User: A tryptophan sits on a strand at this site, in a nuclear transport factor 2 family protein from Balneolaceae. How does a minibinder meet it?

Target: MKIFNTAILLLLFSSTTVFAQNSDKTMTNDQEAFVQVLDDFKSAIIDNDQEQASSLLTKDARILEGGGIETKKEYLSHHFHSDGKFLSAMDMKVISRKVKSTKSTAWVSTTSSMKGTYNDREMDLKSAELAVLVKTEDRWKISAVHWSSR

Starting binder: MKKVIENVEPADVPVVAAKLAQSIVKKHGLKNVEYVFENFYFDEEDDNILVMEFHPKATDEDGNDYEAKITIYFKHEENKLYYEIDIEIIKQ

Co-folded model of the target and the binder:
């Protein structure tokens, strides 16, 4: 039996357990939105979909890789294609992900394993990614991402 | 001692942090720096602290090769980026 009196009905909503972890509990789970943008961006790189990748970045986005800092235009014109070819050859698996956010800014730290064969070389790497997303016009977009591997 | 960079918006932190990391090696008279950024993550005990760990490889003024282990701790608060650097030199 449930002691689900009127007070428990109010608790049922306020518990947010019903919303918890559901992707469409919009204002209560921005973390799924951040992750989806990052996953979509990775997919756009793999699929060589420059228009989609561009739409997920802010105008002033910066891509940081290999000790370099590229503007949005520079990345999409240069490393985007080679990154796509490399990642297409990898089996990538997320090891851990941590998020810290405000209502308008999110920092997302992701570590992943990458295994595969590229240019006739076996690869077994750990990837580190720190991404910053900002909420612009009710959408989350990437304003900076730092990539490294070892 | 208070090391701080003023006027850093939350969204600019990765760029500012990366530029600081690059400058640390140059300040120590290092040449031919090859950067390898290994991790940039939240501190396990205080999620208000970001940690950057990396092992630049470089040569000194006399041409000797070496590797450093650099850890930089960042705390961003009120558009100020506070930081603390820990450097360990590892000979090659």
């Amino acid at each position: 039996m449930k002691i689900f009196n009127t007070a428990i009905l109010l608790l049922l909503f306020s518990s947010t357990t019903v919303f918890a972890q559901n992707s469409d509990k919009t204002m209560t789970n921005d973390q799924e939105a951040f992750v989806q943008v990052l996953d979509d961006f990775k997919s756009a790189i793999i699929d060589n979909d420059q228009e989609q990748a561009s739409s997920l970045l802010t105008k002033d986005a910066r891509i940081l890789e290999g000790g370099g800092i590229e503007t949005k235009k520079e990345y999409l014109s240069h490393h985007f294609h080679s990154d796509g070819k490399f990642l297409s050859a990898m089996d990538m698996k997320v090891i851990s992900r941590k998020v810290k956010s405000t209502k308008s800014t999110a920092w997302v730290s992701t570590t992943s394993s990458m295994k595969g064969t590229y240019n006739d070389r076996e690869m077994d790497l750990k990837s580190a990614e720190l991404a910053v997303l900002v909420k612009t016009e009710d959408r989350w977009k990437i304003s900076a991402v730092h990539w490294s591997s070892r | 001692m208070k090391k701080v960079i003023e006027n850093v918006e939350p969204a600019d932190v990765p760029v500012v942090a990366a530029k600081l990391a690059q400058s640390i090696v140059k300040k120590h008279g290092l040449k031919n720096v090859e950067y390898v950024f290994e991790n940039f993550y939240f501190d396990e005990e205080d999620d208000n602290i970001l940690v950057m760990e990396f092992h630049p490889k470089a040569t000194d003024e006399d041409g000797n090769d070496y590797e450093a282990k650099i850890t930089i701790y960042f705390k961003h608060e009120e558009n100020k980026l506070y930081y603390e650097i820990d450097i360990e030199i590892i000979k090659q």

Reply: That is the target's W107, contacted by the binder's P10, V13, F42, L50 and H76. The binder's first helix and first strand also reach across neighboring target strands. All structures and binding changes here are a model's predictions, not measurements.

User: Take K19M+F42D. In the binder's helix, K19 rests on target I69, while strand residue F42 covers target K98, K100, W107 and S109.

Reply: Predicted binding is weaker than for the parent sequence, the best design so far. M19 only grazes I69, D42 forms a salt bridge with K100, and the binder shifts. An ion pair probably cannot replace the ring's broad coverage, though either substitution could contribute.

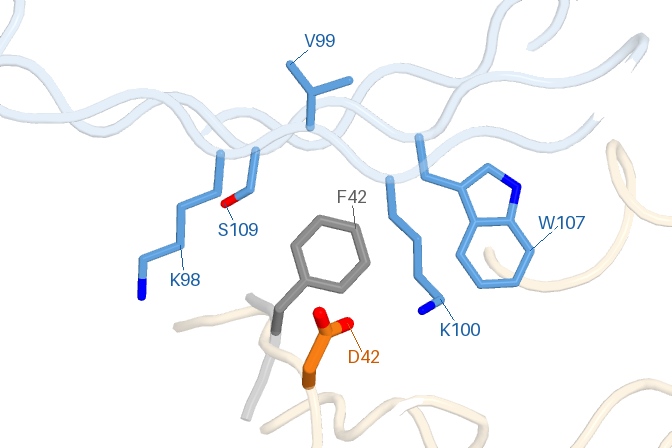
F42D by target K98, K100, W107 and S109, with the old side chain gray, the new orange and target residues blue. The close-ups each come from a single predicted structure, whose polar contacts are dashed; the description keeps to bonds found in a majority of the models.

User: What about F40T+E44N? Strand residue F40 contacts target L130 and H146; loop residue E44 brushes target K98.

Reply: The variant scores level with the parent sequence. T40 meets S109 and L130, and N44 has no steady partner. Binder F37 picks up target A128 and W147, perhaps compensating for the missing ring.

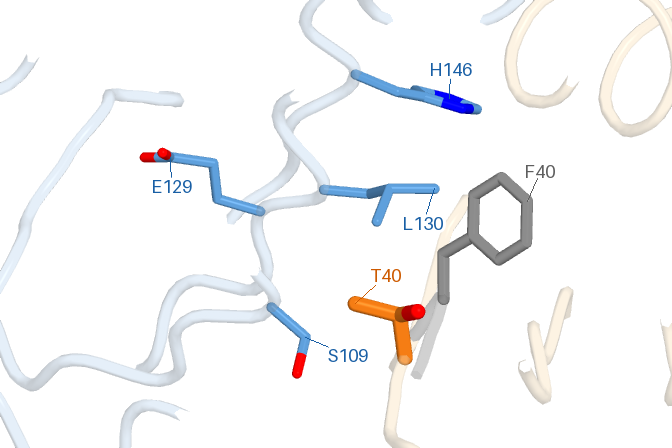
F40T with target S109, L130 and H146.

User: And E38Q+F42P? E38, on the same strand as F42, skims target S148 and R150.

Reply: This pair underperforms in silico. Q38 hydrogen-bonds to target H146 and, through backbone, S148, but P42 keeps only S109. Proline suits strands poorly and gives up W107, making it the likelier cause.

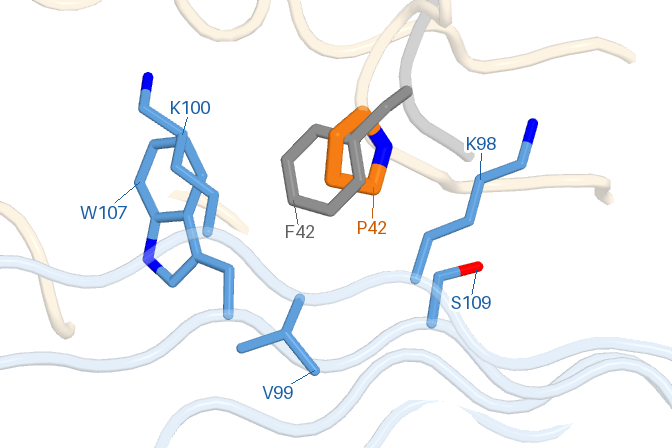
F42P with target K98, K100, W107 and S109.

User: What if E38F puts a ring in place of that lightly engaged glutamate?

Reply: Predicted binding hardly changes. F38 lies against target G66, G67 and H146 and makes a backbone hydrogen bond with S148, yet these contacts bring no evident benefit.

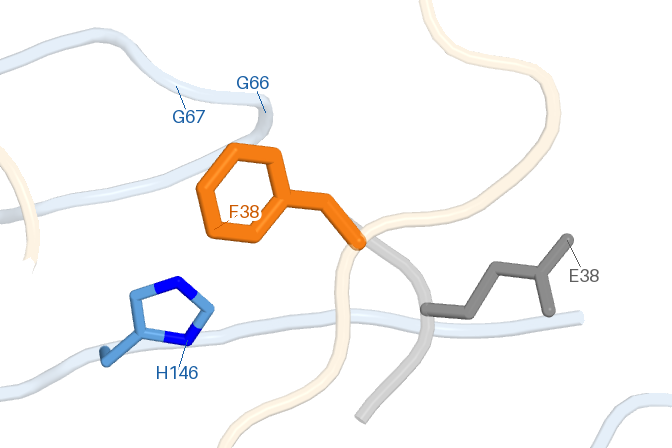
E38F near target G66, G67 and H146, with the old binder overlaid on the new pose.

User: How does K19R fare, where the lysine leans on target I69?

Reply: It scores about the same. R19 still meets I69, plausibly because both side chains offer a long hydrocarbon stem.

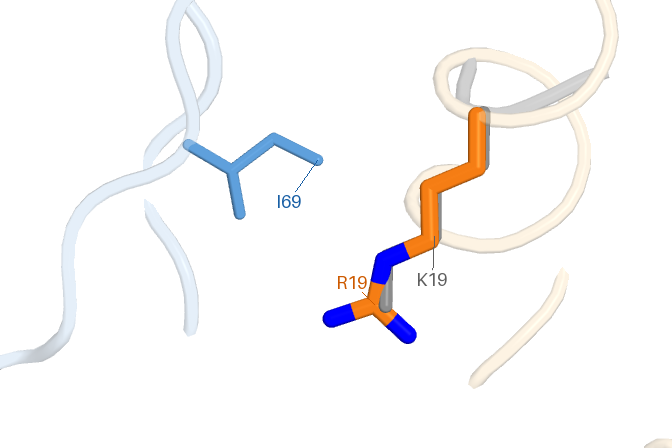
K19R beside target I69.

User: Consider P10I+E38M. Helix residue P10 touches target T105 and has a backbone hydrogen bond with W107.

Reply: The model rates it on a par with the parent sequence. I10 trades that bond for nonpolar contact with W107 and keeps T105, while binder H76 loses W107. M38 bonds to target S148 through backbone. Gains and losses may cancel.

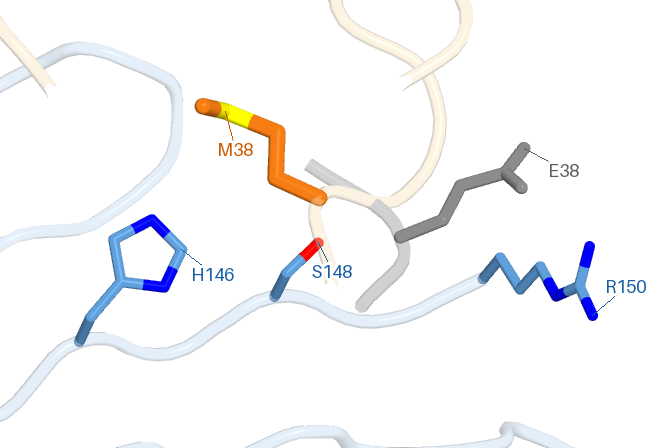
E38M with target H146, S148 and R150.

User: And E38M alone, replacing the faint contacts with target S148 and R150?

Reply: There is no appreciable predicted change. M38 reaches target G67 and retains the S148 backbone bond, suggesting this position accepts quite different side chains.

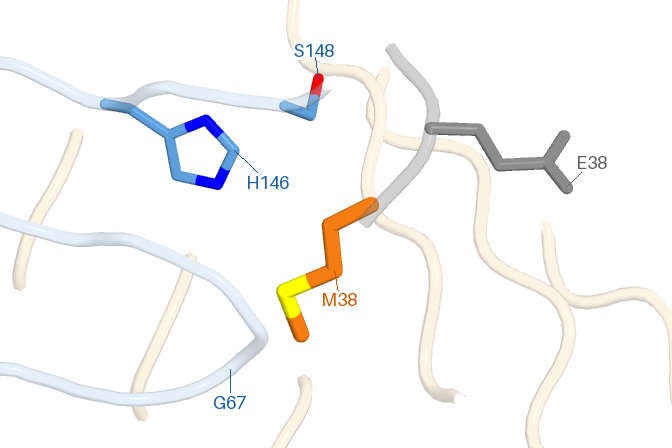
E38M near target G67, H146 and S148, with the old binder overlaid on the new pose.

User: What does D47G do? That loop aspartate only brushes target K100.

Reply: The predicted stability of the complex holds steady. G47 is equally peripheral, so the acid probably contributes little.

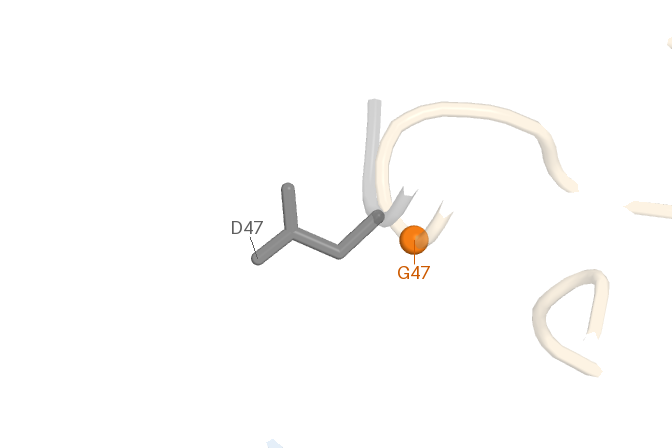
D47G, with no target residue close enough to draw.

User: How about P10L+F37Q? P10 meets target T105 and W107, and strand residue F37 lies against target H146.

Reply: It is less likely to bind, by the model. L10 contacts T105 and W107, Q37 moves to target R150, and binder H76 loses W107. Since I10 behaves similarly without a penalty, suspicion falls on removing the F37 ring, but neither substitution is isolated.

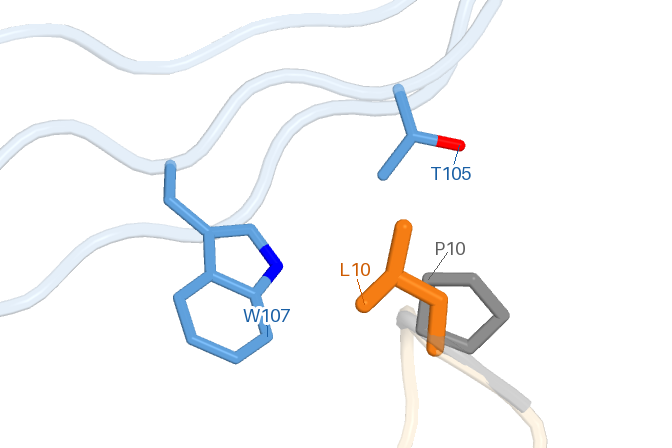
P10L with target T105 and W107.

User: Now K19A+F40E, changing the partner of target I69 and the ring on target L130 and H146?

Reply: Predicted binding is far weaker. A19 loses steady contact, and E40 keeps only L130. Putting a charge against leucine is probably costly, and shortening residue 19 may add to the loss.

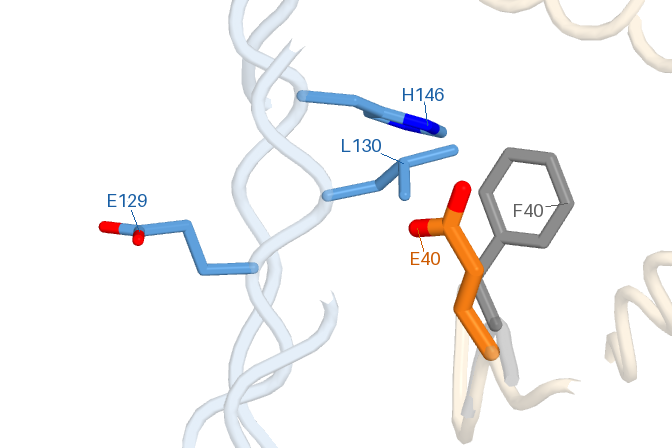
F40E near target E129, L130 and H146, with the old binder overlaid on the new pose.

User: What of E38W+H76L? E38 has little contact, and H76, on the binder's third strand, touches target W107.

Reply: It performs much like the parent sequence in silico. W38 contacts target G67 and hydrogen-bonds with H146 and, through backbone, S148, while L76 has no steady partner. Again, extra contact at 38 brings no net gain.

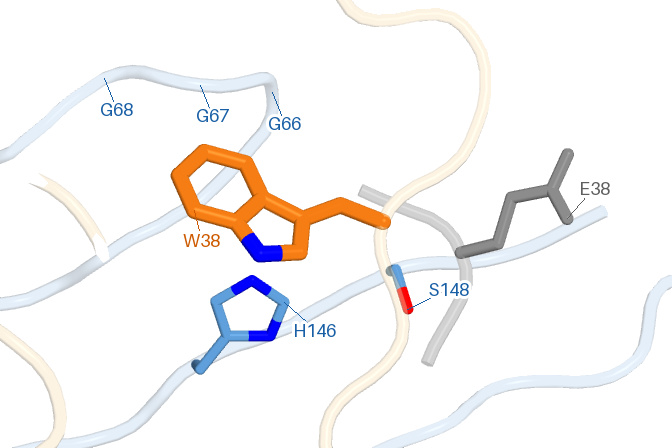
E38W near target G66, G67, H146 and S148, with the old binder overlaid on the new pose.

User: And V13S, where the helix valine rests on target W107?

Reply: This substitution is predicted to stabilize the complex, and the variant becomes the parent sequence. S13 only grazes W107, and binder L50 and H76 lose it. Meanwhile, binder Y35, E38 and F40 gain target G66, S148 and A128, respectively. The smaller residue may let the first strand settle closer, though its own contacts do not explain the gain.

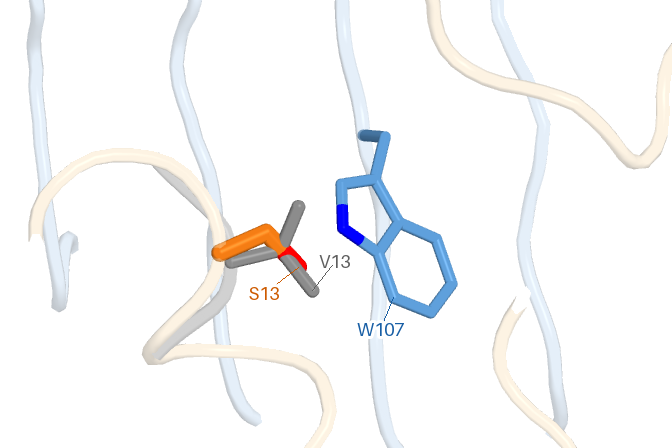
V13S beside target W107.

User: On that background, what about Y35F+H76I? Strand residue Y35 touches target G66 and G67; H76 now has no steady contact.

Reply: The pair scores above the parent sequence and is carried forward. F35 keeps G67, and I76 reaches target K100 and W107. Binder L50 regains W107, and binder E78 hydrogen-bonds to the backbone of target K103. Branched, nonpolar isoleucine plausibly suits both its strand and the tryptophan, but the credit cannot be divided.

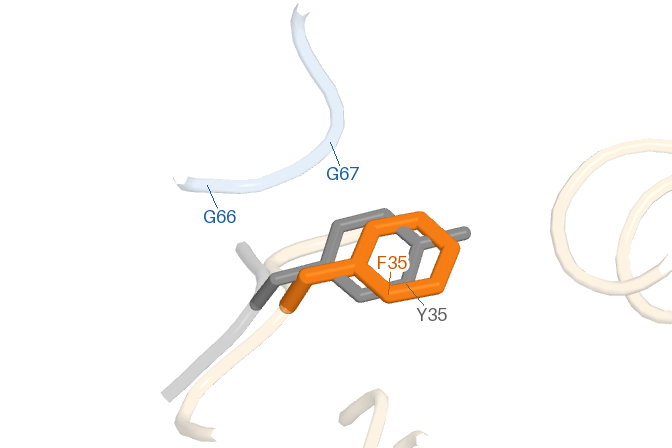
Y35F with target G66 and G67.

User: What does F40T do here? F40 now spans target A128, E129, L130 and H146, with a backbone hydrogen bond to S109.

Reply: It scores far below the parent sequence. T40 retains only L130, and binder F54 loses H146. Threonine is tolerated alongside E44N in the starting design, so the ring seems to matter more in this arrangement, where it covers more surface.

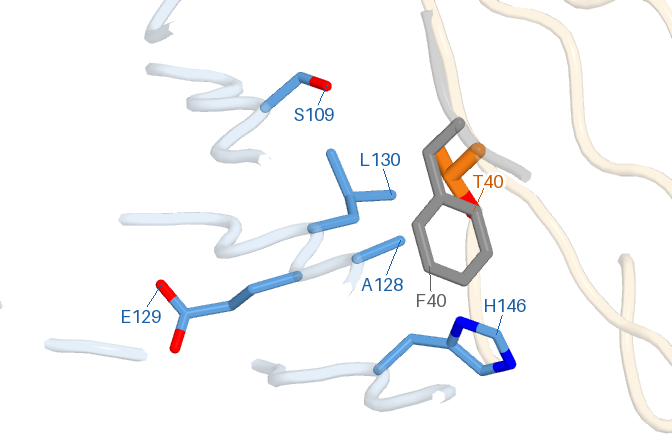
F40T with target S109, A128, E129, L130 and H146.

User: And F54Y, on the second strand, where the ring contacts target H146?

Reply: Predicted binding is essentially unchanged. Y54 keeps that contact and adds a hydrogen bond to H146, which may merely replace bonds to water.

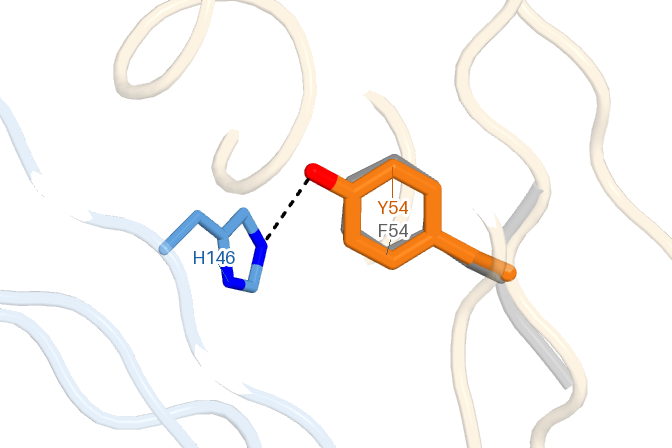
F54Y beside target H146.

User: How about N48E? This loop asparagine hydrogen-bonds to target K100.

Reply: It is about as likely to bind, by the model. Despite its opposite charge, E48 only skims K100, so the original bond appears dispensable.

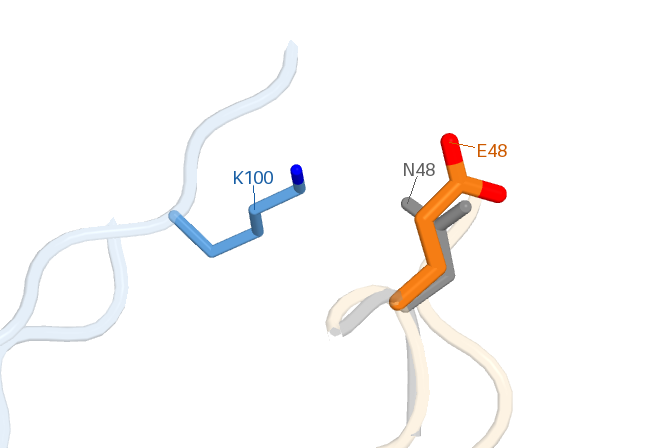
N48E beside target K100.

User: Which design comes out best overall?

Reply: V13S+Y35F+H76I scores far above the start, with a confidently predicted interface in which S13 hydrogen-bonds to target W107.

Final binder: MKKVIENVEPADSPVVAAKLAQSIVKKHGLKNVEFVFENFYFDEEDDNILVMEFHPKATDEDGNDYEAKITIYFKIEENKLYYEIDIEIIKQ

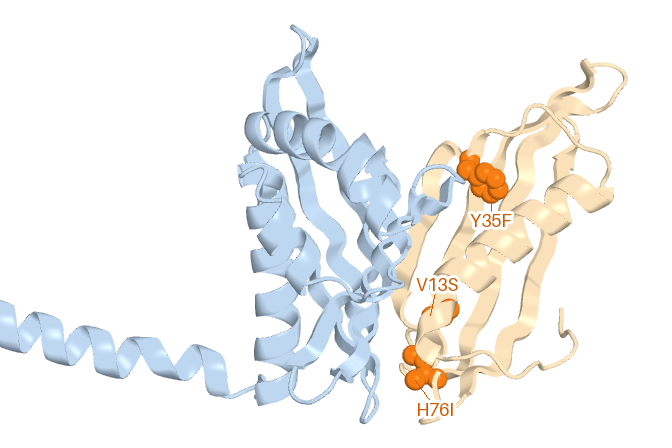
The final complex, target pale blue and binder pale orange, with side chains that differ from the start as orange spheres.

User: So what does this target want from a binder?

Reply: The predictions favor nonpolar coverage of its strands. Binder F40 supplies a ring over target A128, L130 and H146, and F42 another across target K98, K100 and W107. Around that tryptophan, they favor small, polar serine at binder position 13 and isoleucine at 76, the latter assessed only together with F35. More tentatively, keep a ring at 37 and a long lysine or arginine at 19 for target I69.

Binder positions 38, 47 and 48 tolerate the changes tried, and an added hydrogen bond at 54 brings no predicted gain. Avoid shrinking F40 in the final arrangement, and be wary of acids at 40 or 42 and proline at 42, each of which appears in a variant with weaker predicted binding.